# Reading a protein interface: a minibinder against an actinomycete flavin reductase

The target is a flavin reductase from Actinomycetes, an enzyme family that uses a nicotinamide cofactor to reduce flavins. The chain shown may be one domain of the protein. The binder is a 78-residue minibinder.

Target sequence: MSSTADSFKAAFRHHPSGVAVITLDSTTGPVALTASSVFSVSAEPPMLVFSVAKMASASQPLHESSDIVVHLISVDQIDLAKLCAQRGADRFAGDVWTWSRYETGEPFFDAPAVRLRCRVTERVEAGASTLIVGEVLDIYISDDADAQAPLVYHDREWHRLDDGSVL

Starting design: SSILEEAHEEAQRRFRASDGSLSDLLRLLKMLFEAAERQARAEGEEGDEFDFNFNMSAEGHAAIQDLIDLYQERRASS

The predicted pose of the binder on its target:
């Protein structure tokens, strides 16, 4: 017999999260990571939160730098999201996924249609992870952002949202 | 009940009893993220071969979003 809690868990398996790529500079060069847990906290002031595992390669740089970029990833950049999640990958080779720097130094990828330049305002230790709170300072949205299908990571699979998935 | 479900209910209870500040939100988000991670480990969820933050379940995502929504509602009504 299924409990209410079990039914609740089953229901919320249909609430997938979007995909982001987060970039920052470090003393050894640019750093990137892929995250599936970026939350919008507030519009005024504009703030977001995400977590990073303490064992992730990006963890040390995120404690050292407060200037970061959050890219919201569409299906068109699924290979960028996979690259920035692959352990040991050269994420900034620049041949397929070109990148630049803001004047403040933080790297960003050119291809994502939406990116948010942020300053980290809080770092909260949470078990094996650190919560990173950022204030959004600049927002870039390309003209074709609305035409791109959102990329979702759900149940260890990559998914798209498009007109065929509308209920 | 699950580790995450219990933390979700407690975080909402504590948040409603608090001033509803950003500091209150962050303290309780810490509790929810810790619970989501503990539950994922207890259920045998391993990270992918990818260099992700932990793979948050839909239940974990919903619990965190619910608390953030409550924070936003408190600010809109104040």
């Amino acid at each position: 017999m299924s409990s209410t809690a079990d039914s609740f868990k089953a229901a919320f398996r249909h609430h997938p999260s979007g995909v982001a790529v987060i970039t920052l500079d470090s003393t050894t060069g640019p750093v990137a990571l892929t995250a599936s847990s970026v939350f919008s906290v507030s519009a005024e002031p504009p703030m977001l939160v995400f977590s990073v595992a303490k064992m992730a390669s990006a963890s040390q740089p995120l404690h050292e730098s407060s200037d970061i970029v959050v890219h919201l990833i569409s299906v068109d950049q699924i290979d960028l999201a996979k690259l920035c999640a692959q352990r040991g990958a050269d994420r900034f080779a620049g041949d397929v996924w070109t990148w630049s720097r803001y004047e403040t130094g933080e790297p960003f990828f050119d291809a994502p249609a939406v990116r948010l330049r942020c300053r980290v305002t809080e770092r909260v230790e949470a078990g094996a992870s650190t919560l990173i709170v950022g204030e959004v300072l600049d927002i870039y949205i390309s003209d074709d952002a609305d035409a791109q299908a959102p990329l979702v990571y759900h149940d260890r699979e990559w998914h798209r949202l498009d007109d065929g998935s509308v209920l | 009940s699950s580790i995450l479900e219990e933390a979700h209910e407690e975080a909402q209870r504590r948040f409603r009893a608090s001033d509803g500040s950003l500091s209150d939100l962050l303290r309780l988000l810490k509790m929810l993220f810790e619970a989501a991670e503990r539950q994922a480990r207890a259920e045998g969820e391993e990270g992918d071969e990818f260099d992700f933050n932990f793979n948050m379940s839909a239940e974990g995502h919903a619990a965190i979003q619910d608390l953030i929504d409550l924070y936003q509602e408190r600010r809109a009504s104040s």

Every structure and every outcome below comes from computation: what changes from mutant to mutant is the predicted binding, and nobody has measured it.

## The site and the starting contacts

In the starting model, three parts of the binder meet the target. Helix 2 lays Leu22, Leu26, Lys30 and Phe33 along target strands, touching Met47, Ser51, Glu122, Val124, Ala126, Leu131 and Val133. Further along the same helix, the side chains of Glu34 and Glu37 hydrogen-bond to the target backbone at Gly127 and Ala128.

An acidic loop follows, running roughly from Glu43 to Met56. It lies near the target's Arg87, Arg91 and Arg156, and also near Ala85, Tyr153 and Trp158. Helix 3 then sets His61, Ile64, Ile68 and Tyr71 against the target's Phe39 and Val41, while Gln72 hydrogen-bonds to the backbone of Val41.

Each mutant is built on the best design so far, called the template, and is compared with it.

## Helix 2 and the acidic loop

The first mutant is L29V + D51W, one mutation in helix 2 and one in the loop. It is predicted to bind far more weakly, and the template stands. In the template, Leu29 makes only light contact with the target's Val49 and Leu131. Asp51 does much more: it forms a salt bridge with Arg91, hydrogen-bonds to Ser57 and the backbone of Ala85, and packs against Ala85. The mutant has no reliable modelled pose, so its new contacts cannot be read. Tryptophan is bulky and uncharged, so it probably cannot replace aspartate beside an arginine, though the pair leaves the blame undivided.

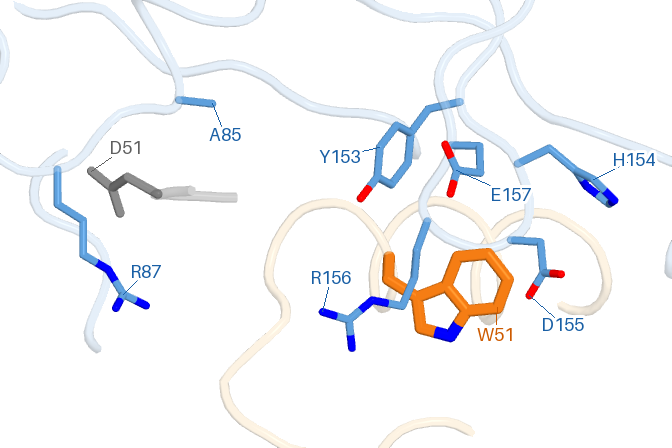
Close-up of D51W laid onto the earlier design's pose, with the old side chain gray, the new one orange and target residues including Ala85, Arg87 and Tyr153 blue. The close-ups each come from a single predicted structure, whose polar contacts are dashed; the description keeps to bonds found in a majority of the models.

E37K reverses a charge near the end of helix 2. The mutant scores far below the template, which is kept. Glu37 packs on the target's Ala128 and its side chain hydrogen-bonds to that residue's backbone. With lysine, the model gives no trustworthy placement of the binder. The likely reason is that a positive side chain cannot take over the role of a negative one here.

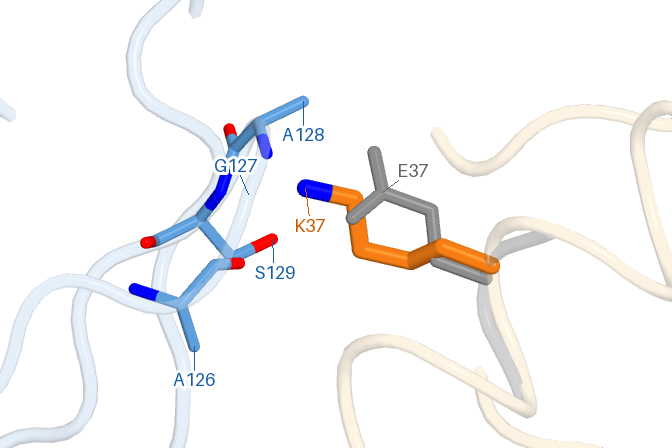
Close-up of E37K laid onto the earlier design's pose, near the target's Ala126, Gly127, Ala128 and Ser129.

D48M swaps a charged loop residue for a hydrophobic one. The change is computed to be strongly unfavorable and is not carried forward. Asp48 has a single listed contact, a hydrogen bond to the target's Tyr153, which methionine's side chain is poorly suited to replace. One lost bond is thin grounds for so large a drop, however, and without a dependable pose the contacts do not explain it.

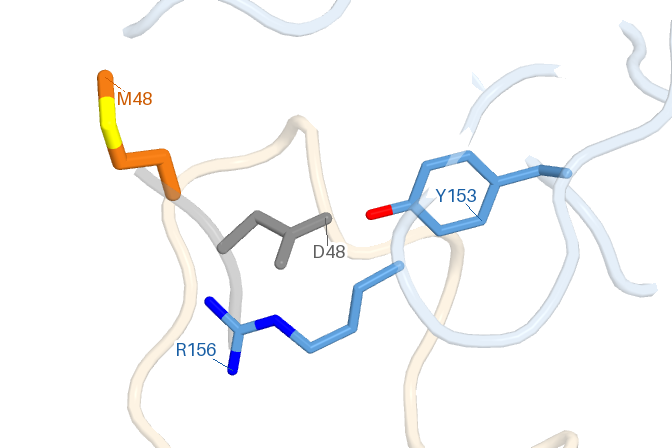
Close-up of D48M laid onto the earlier design's pose, near the target's Tyr153 and Arg156.

## The loop and helix 3

D48Q + Q72F pairs the same loop position with one late in helix 3. The modelled interface deteriorates severely, and the template remains in place. Asp48 starts with its bond to Tyr153; Gln72 packs on the target's Val41 and hydrogen-bonds to its backbone through the side chain. Phenylalanine has no polar side-chain group with which to keep that second bond, a plausible part of the loss. The binder's position is again too uncertain to show new contacts, and the two effects cannot be separated.

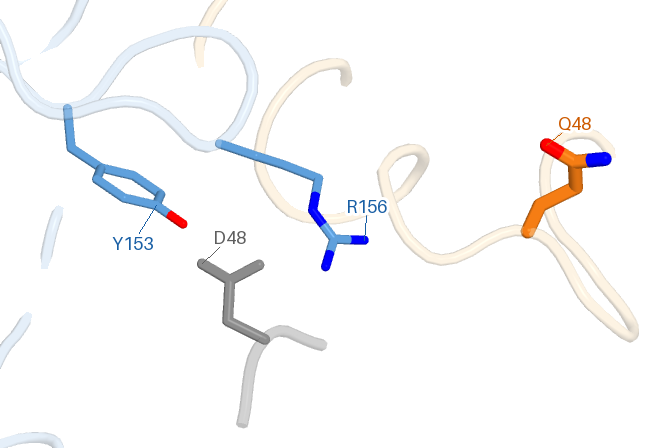
Close-up of D48Q laid onto the earlier design's pose, near the target's Tyr153 and Arg156.

D48E + M56F keeps the negative charge at 48 and puts an aromatic ring at 56. This mutant scores below the template, plainly though not drastically, and is set aside. Glu48 loses the bond to Tyr153 and only grazes the target's Arg87. Met56 had packed on Phe39, whereas Phe56 packs on Ser37 and Ser51. Trading a hydrophobic neighbor for small polar ones may contribute, but the pair does not show which mutation matters more.

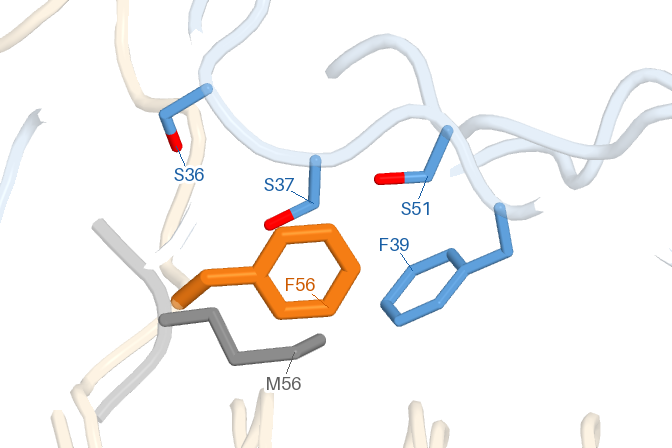
Close-up of M56F, near the target's Ser36, Ser37, Phe39 and Ser51.

## The flanks of helix 2 and helix 3

L25I exchanges two hydrophobic residues of equal size in helix 2. The mutant is predicted to bind more weakly, so Leu25 stays. Leucine's light touch on the target's Val41 disappears, and isoleucine finds no lasting contact of its own. Since so little was there to lose, the contacts only partly account for the result.

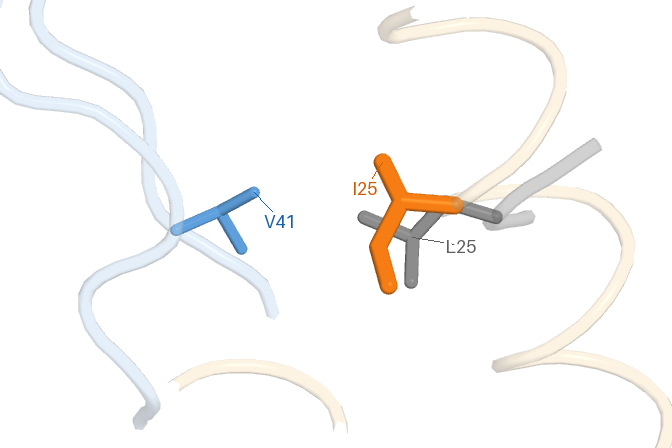
Close-up of L25I, near the target's Val41.

E59N + Q65L alters two residues of helix 3. It is computed to be highly unfavorable, and the template is unchanged. Glu59 lies at the fringe of the target's Phe8, Lys9 and Phe12, and Gln65 lightly meets Phe39. E59N removes a negative charge close to Lys9, which may hurt. Still, these are slight contacts, the mutant has no settled pose, and the scale of the drop is unexplained.

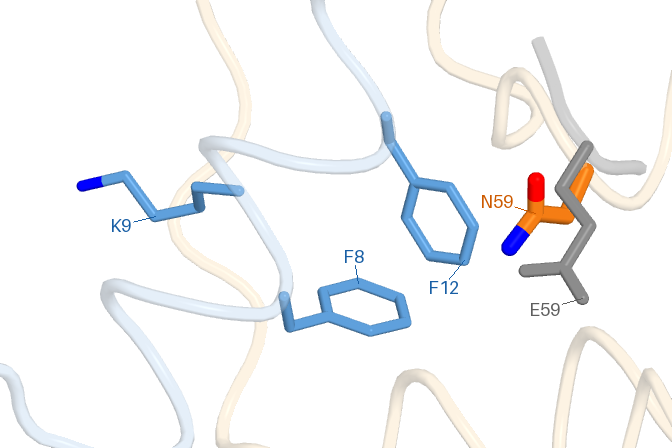
Close-up of E59N, near the target's Phe8, Lys9 and Phe12.

E37I + R41P returns to the end of helix 2. Predicted binding weakens greatly, and neither mutation is retained. Isoleucine has no polar side-chain group to renew Glu37's hydrogen bond to the backbone of the target's Ala128, which probably counts against it. Arg41 makes only marginal contact with Ala128, but R41P could also be responsible for some or all of the damage. No credible pose exists to settle the matter.

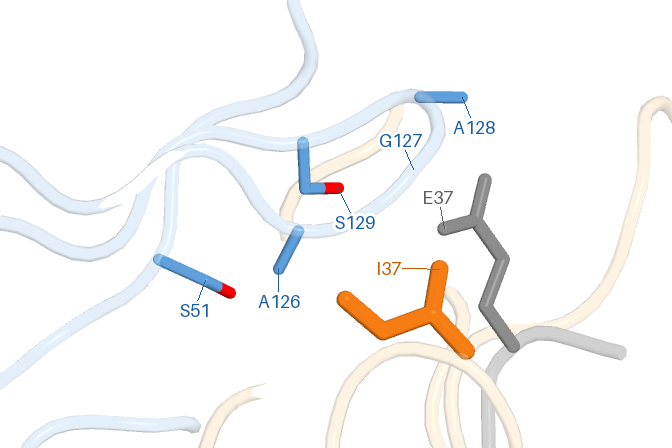
Close-up of E37I, near the target's Ser51, Ala126, Gly127, Ala128 and Ser129.

## The loop beside Ala85 and Tyr153

D48S places a small, uncharged polar residue in the loop. The mutant scores level with the template, which is therefore kept. Ser48 has no stable contact with the target, so the bond to Tyr153 is gone. Elsewhere, the binder's Asp51 gains a salt bridge with Arg87. That gain may offset the loss, or the Tyr153 bond may simply be worth little.

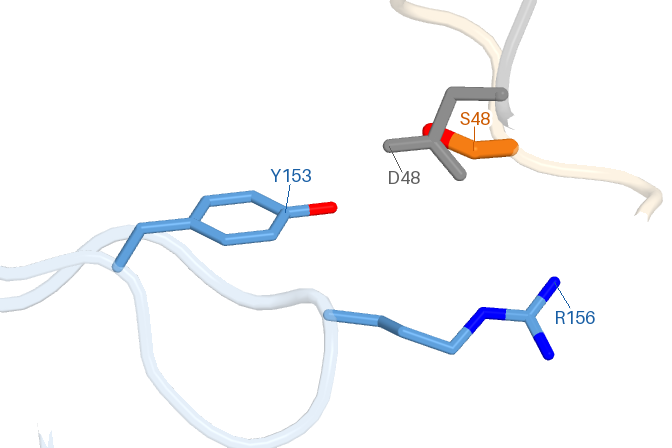
Close-up of D48S, near the target's Tyr153 and Arg156.

F50E + N53G makes one loop residue acidic and strips another of its side chain. The modelled interface improves, and this mutant becomes the new template. Phe50 had packed on the target's Ala85 and Trp158; Glu50 instead packs on Ala56 and Arg87 and forms a salt bridge with Arg87. Asn53 loses its contact with Ala35 and its hydrogen bond to the backbone of Ser51, leaving Gly53 just brushing Ala53. The binder's Met56 also lets go of Phe39, while His61 and Gln65 gain hydrogen bonds to Ser37 and Ser17. Opposite charges meeting at Arg87 are the likeliest benefit, although N53G may share in it.

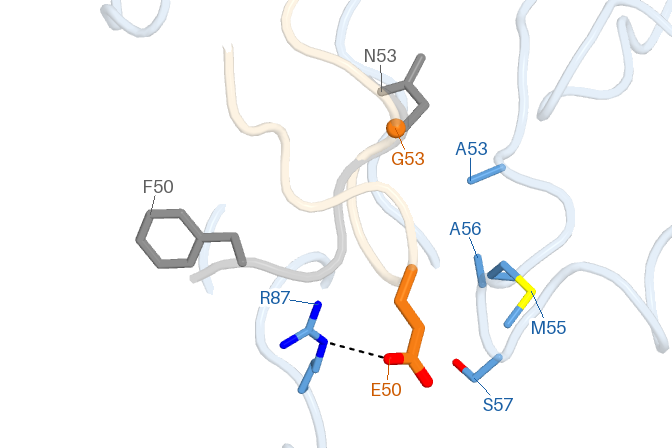
Close-up of F50E and N53G, with the old binder laid onto the new pose, near the target's Ala53, Met55, Ala56, Ser57 and Arg87.

## The hydrophobic contacts of helix 2 and the loop

L26K puts a charge in the middle of helix 2's target-facing side. The mutant is predicted to bind far more weakly, and Leu26 is retained. Leucine packs on the target's Glu122 and Val133. Lysine might seem a match for Glu122, but its charge is probably costly where leucine had met Val133. No firm pose emerges to show where the lysine goes.

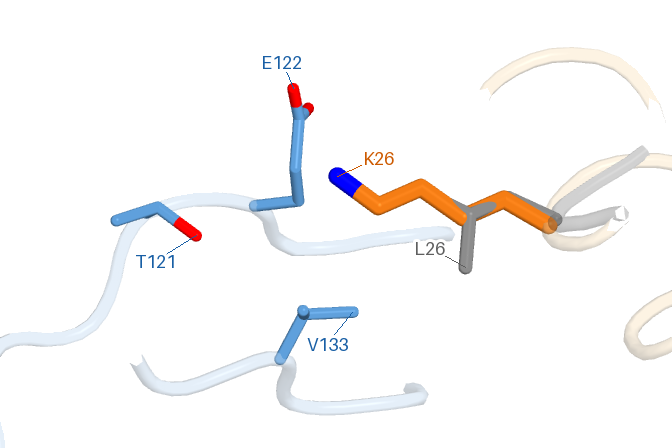
Close-up of L26K laid onto the earlier design's pose, near the target's Thr121, Glu122 and Val133.

F52M replaces an aromatic loop residue with a flexible hydrophobic one. It scores above the template and takes its place. Met52 packs on the same target residues as Phe52 did: Thr34, Ser36, Ala85, Tyr153 and Trp158. Leu26 gains contact with Val124, while Glu50 loses its packing on Ala56. An aromatic ring therefore seems unnecessary at 52, but contacts this similar do not reveal why methionine does better.

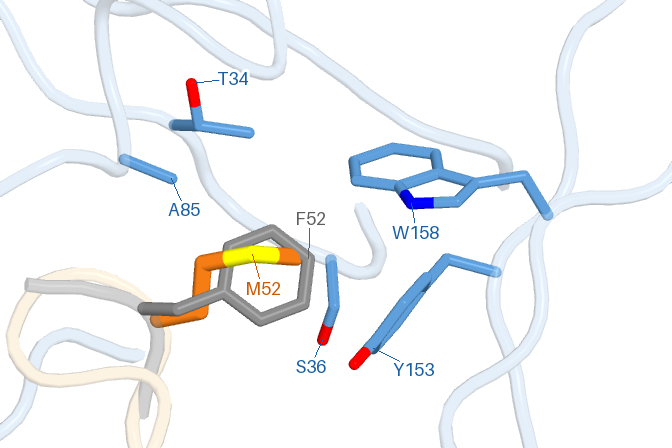
Close-up of F52M, near the target's Thr34, Ser36, Ala85, Tyr153 and Trp158.

E50D + M56L shortens an acidic side chain and changes one hydrophobic residue for another. This is computed to be favorable, and both mutations enter the template. Glu50's salt bridge with the target's Arg87 gives way to a hydrogen bond from the backbone of Asp50 to the same arginine. Met56 had a backbone-to-backbone bond with Asp155; Leu56 packs on Phe39 instead. Asn55 loses its contacts with Arg156. The new hydrophobic pairing with Phe39 may outweigh these losses, but the two mutations are not tested apart.

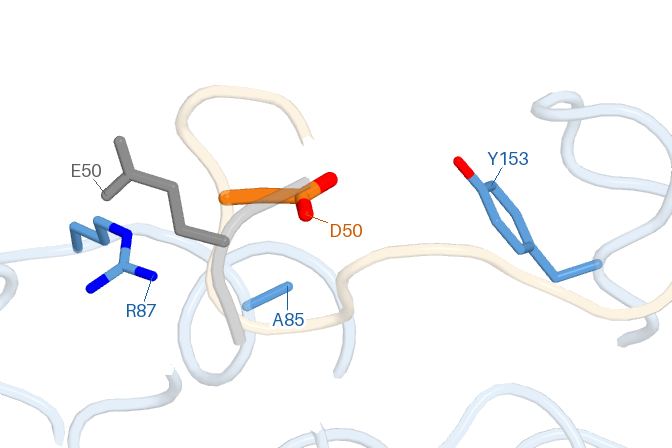
Close-up of E50D, near the target's Ala85, Arg87 and Tyr153.

## Lys30 and the near end of the loop

K30I + L56M changes helix 2 and position 56 together. The modelled interface deteriorates sharply, and the template holds. Lys30 packs on the target's Val124 and Ala126, and its side chain hydrogen-bonds to the backbone of Glu125; Ile30 keeps only Val124. Nearby, Leu26 loses Glu122 and Val124, and Glu34 loses its bond to the backbone of Gly127. Met56 merely skims Phe39, where Leu56 had packed. Isoleucine's lack of a polar group probably matters at 30, but L56M may add to the harm.

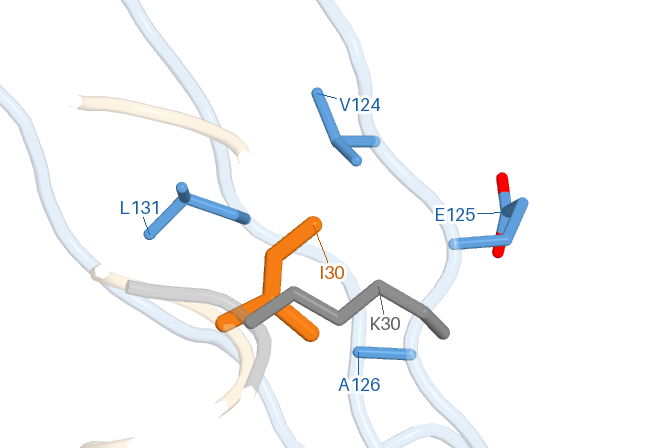
Close-up of K30I, near the target's Val124, Glu125, Ala126 and Leu131.

D48P brings a rigid residue to the loop. Its score is essentially that of the template, so Asp48 remains. In this template Asp48 has no steady contact with the target, and Pro48 adds only a faint one with Arg156. With so little changed at the interface, a flat result is unsurprising.

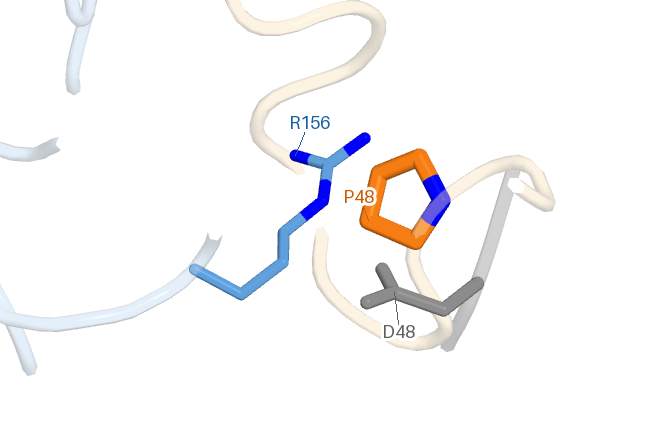
Close-up of D48P, near the target's Arg156.

G47P makes a similar swap one residue earlier. Predicted binding is practically unaltered, and Gly47 is kept. Neither residue has a lasting contact with the target. Around it, Asp48 regains its bond to Tyr153 and His61 packs on Ser37, but Asp50 loses its backbone bond to Arg87 and Asp51 its bond to the backbone of Ser57. These gains and losses may roughly cancel.

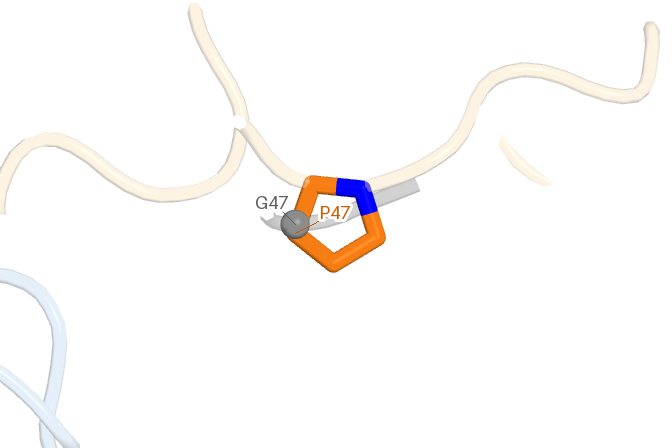
Close-up of G47P, where no target residue is close enough to be drawn.

## The complete interface

The best design is the template carrying F50D, F52M, N53G and M56L relative to the start. It is predicted to bind far more tightly than the starting design, with a confidently modelled interface.

Final design: SSILEEAHEEAQRRFRASDGSLSDLLRLLKMLFEAAERQARAEGEEGDEDDMGFNLSAEGHAAIQDLIDLYQERRASS

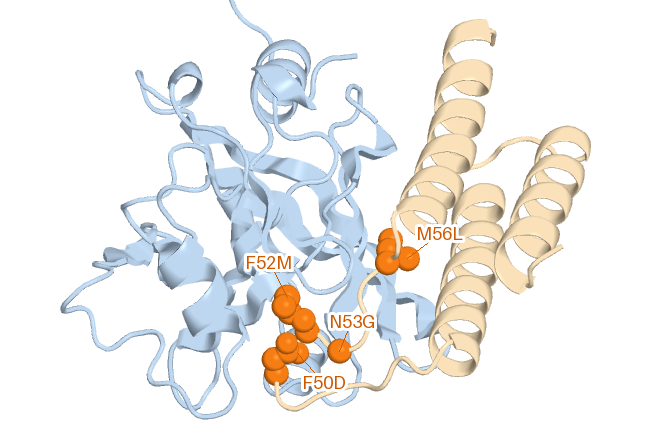
The whole final complex, with the target pale blue, the binder pale orange and the side chains that differ from the start shown as orange spheres.

## What this target wants from a binder

The predictions favor a hydrophobic face on helix 2. Leu22, Leu26 and Phe33 cover Met47, Ser51, Leu131 and Val133 of the target, and a charge at 26 is strongly disfavored. Position 25 prefers leucine to isoleucine, for reasons the contacts barely show.

The same helix also needs particular polar side chains. Glu37 bonds to the backbone of Ala128, and both replacements tried there fare far worse, though isoleucine was tested only alongside R41P. Lys30 and Glu34 reach the backbone of Glu125 and Gly127. Losing Lys30 looks harmful, with the caveat that L56M came with it.

The loop should offer negative charge to the target's arginines. In the final model Asp51 forms salt bridges with Arg87 and Arg91, and Glu45 does so with Arg156. An acidic residue at 50 appears in two improved designs, each time with a second mutation. A bulky tryptophan at 51 is best avoided, though it was tried only with L29V.

Amid that charge, position 52 needs a hydrophobic side chain for Ala85, Tyr153 and Trp158, and methionine is favored over phenylalanine. Leucine at 56 appears to suit Phe39 better than methionine or phenylalanine, but every comparison there involves a second mutation. Glycine at 53 is acceptable, its own contribution unknown.

Position 48 is harder to read. Serine and proline are tolerated and methionine is not, while glutamine and glutamate did poorly in pairs. Its bond to Tyr153 therefore seems dispensable, and proline at 47 brings no gain either.

On helix 3, the final model relies on His61, Ile64, Ile68 and Tyr71 against Phe39 and Val41, with Gln72 bonding to the backbone of Ser40 and Val41. The mutations tried on this helix came only in unfavorable pairs, so keeping these residues is the cautious choice.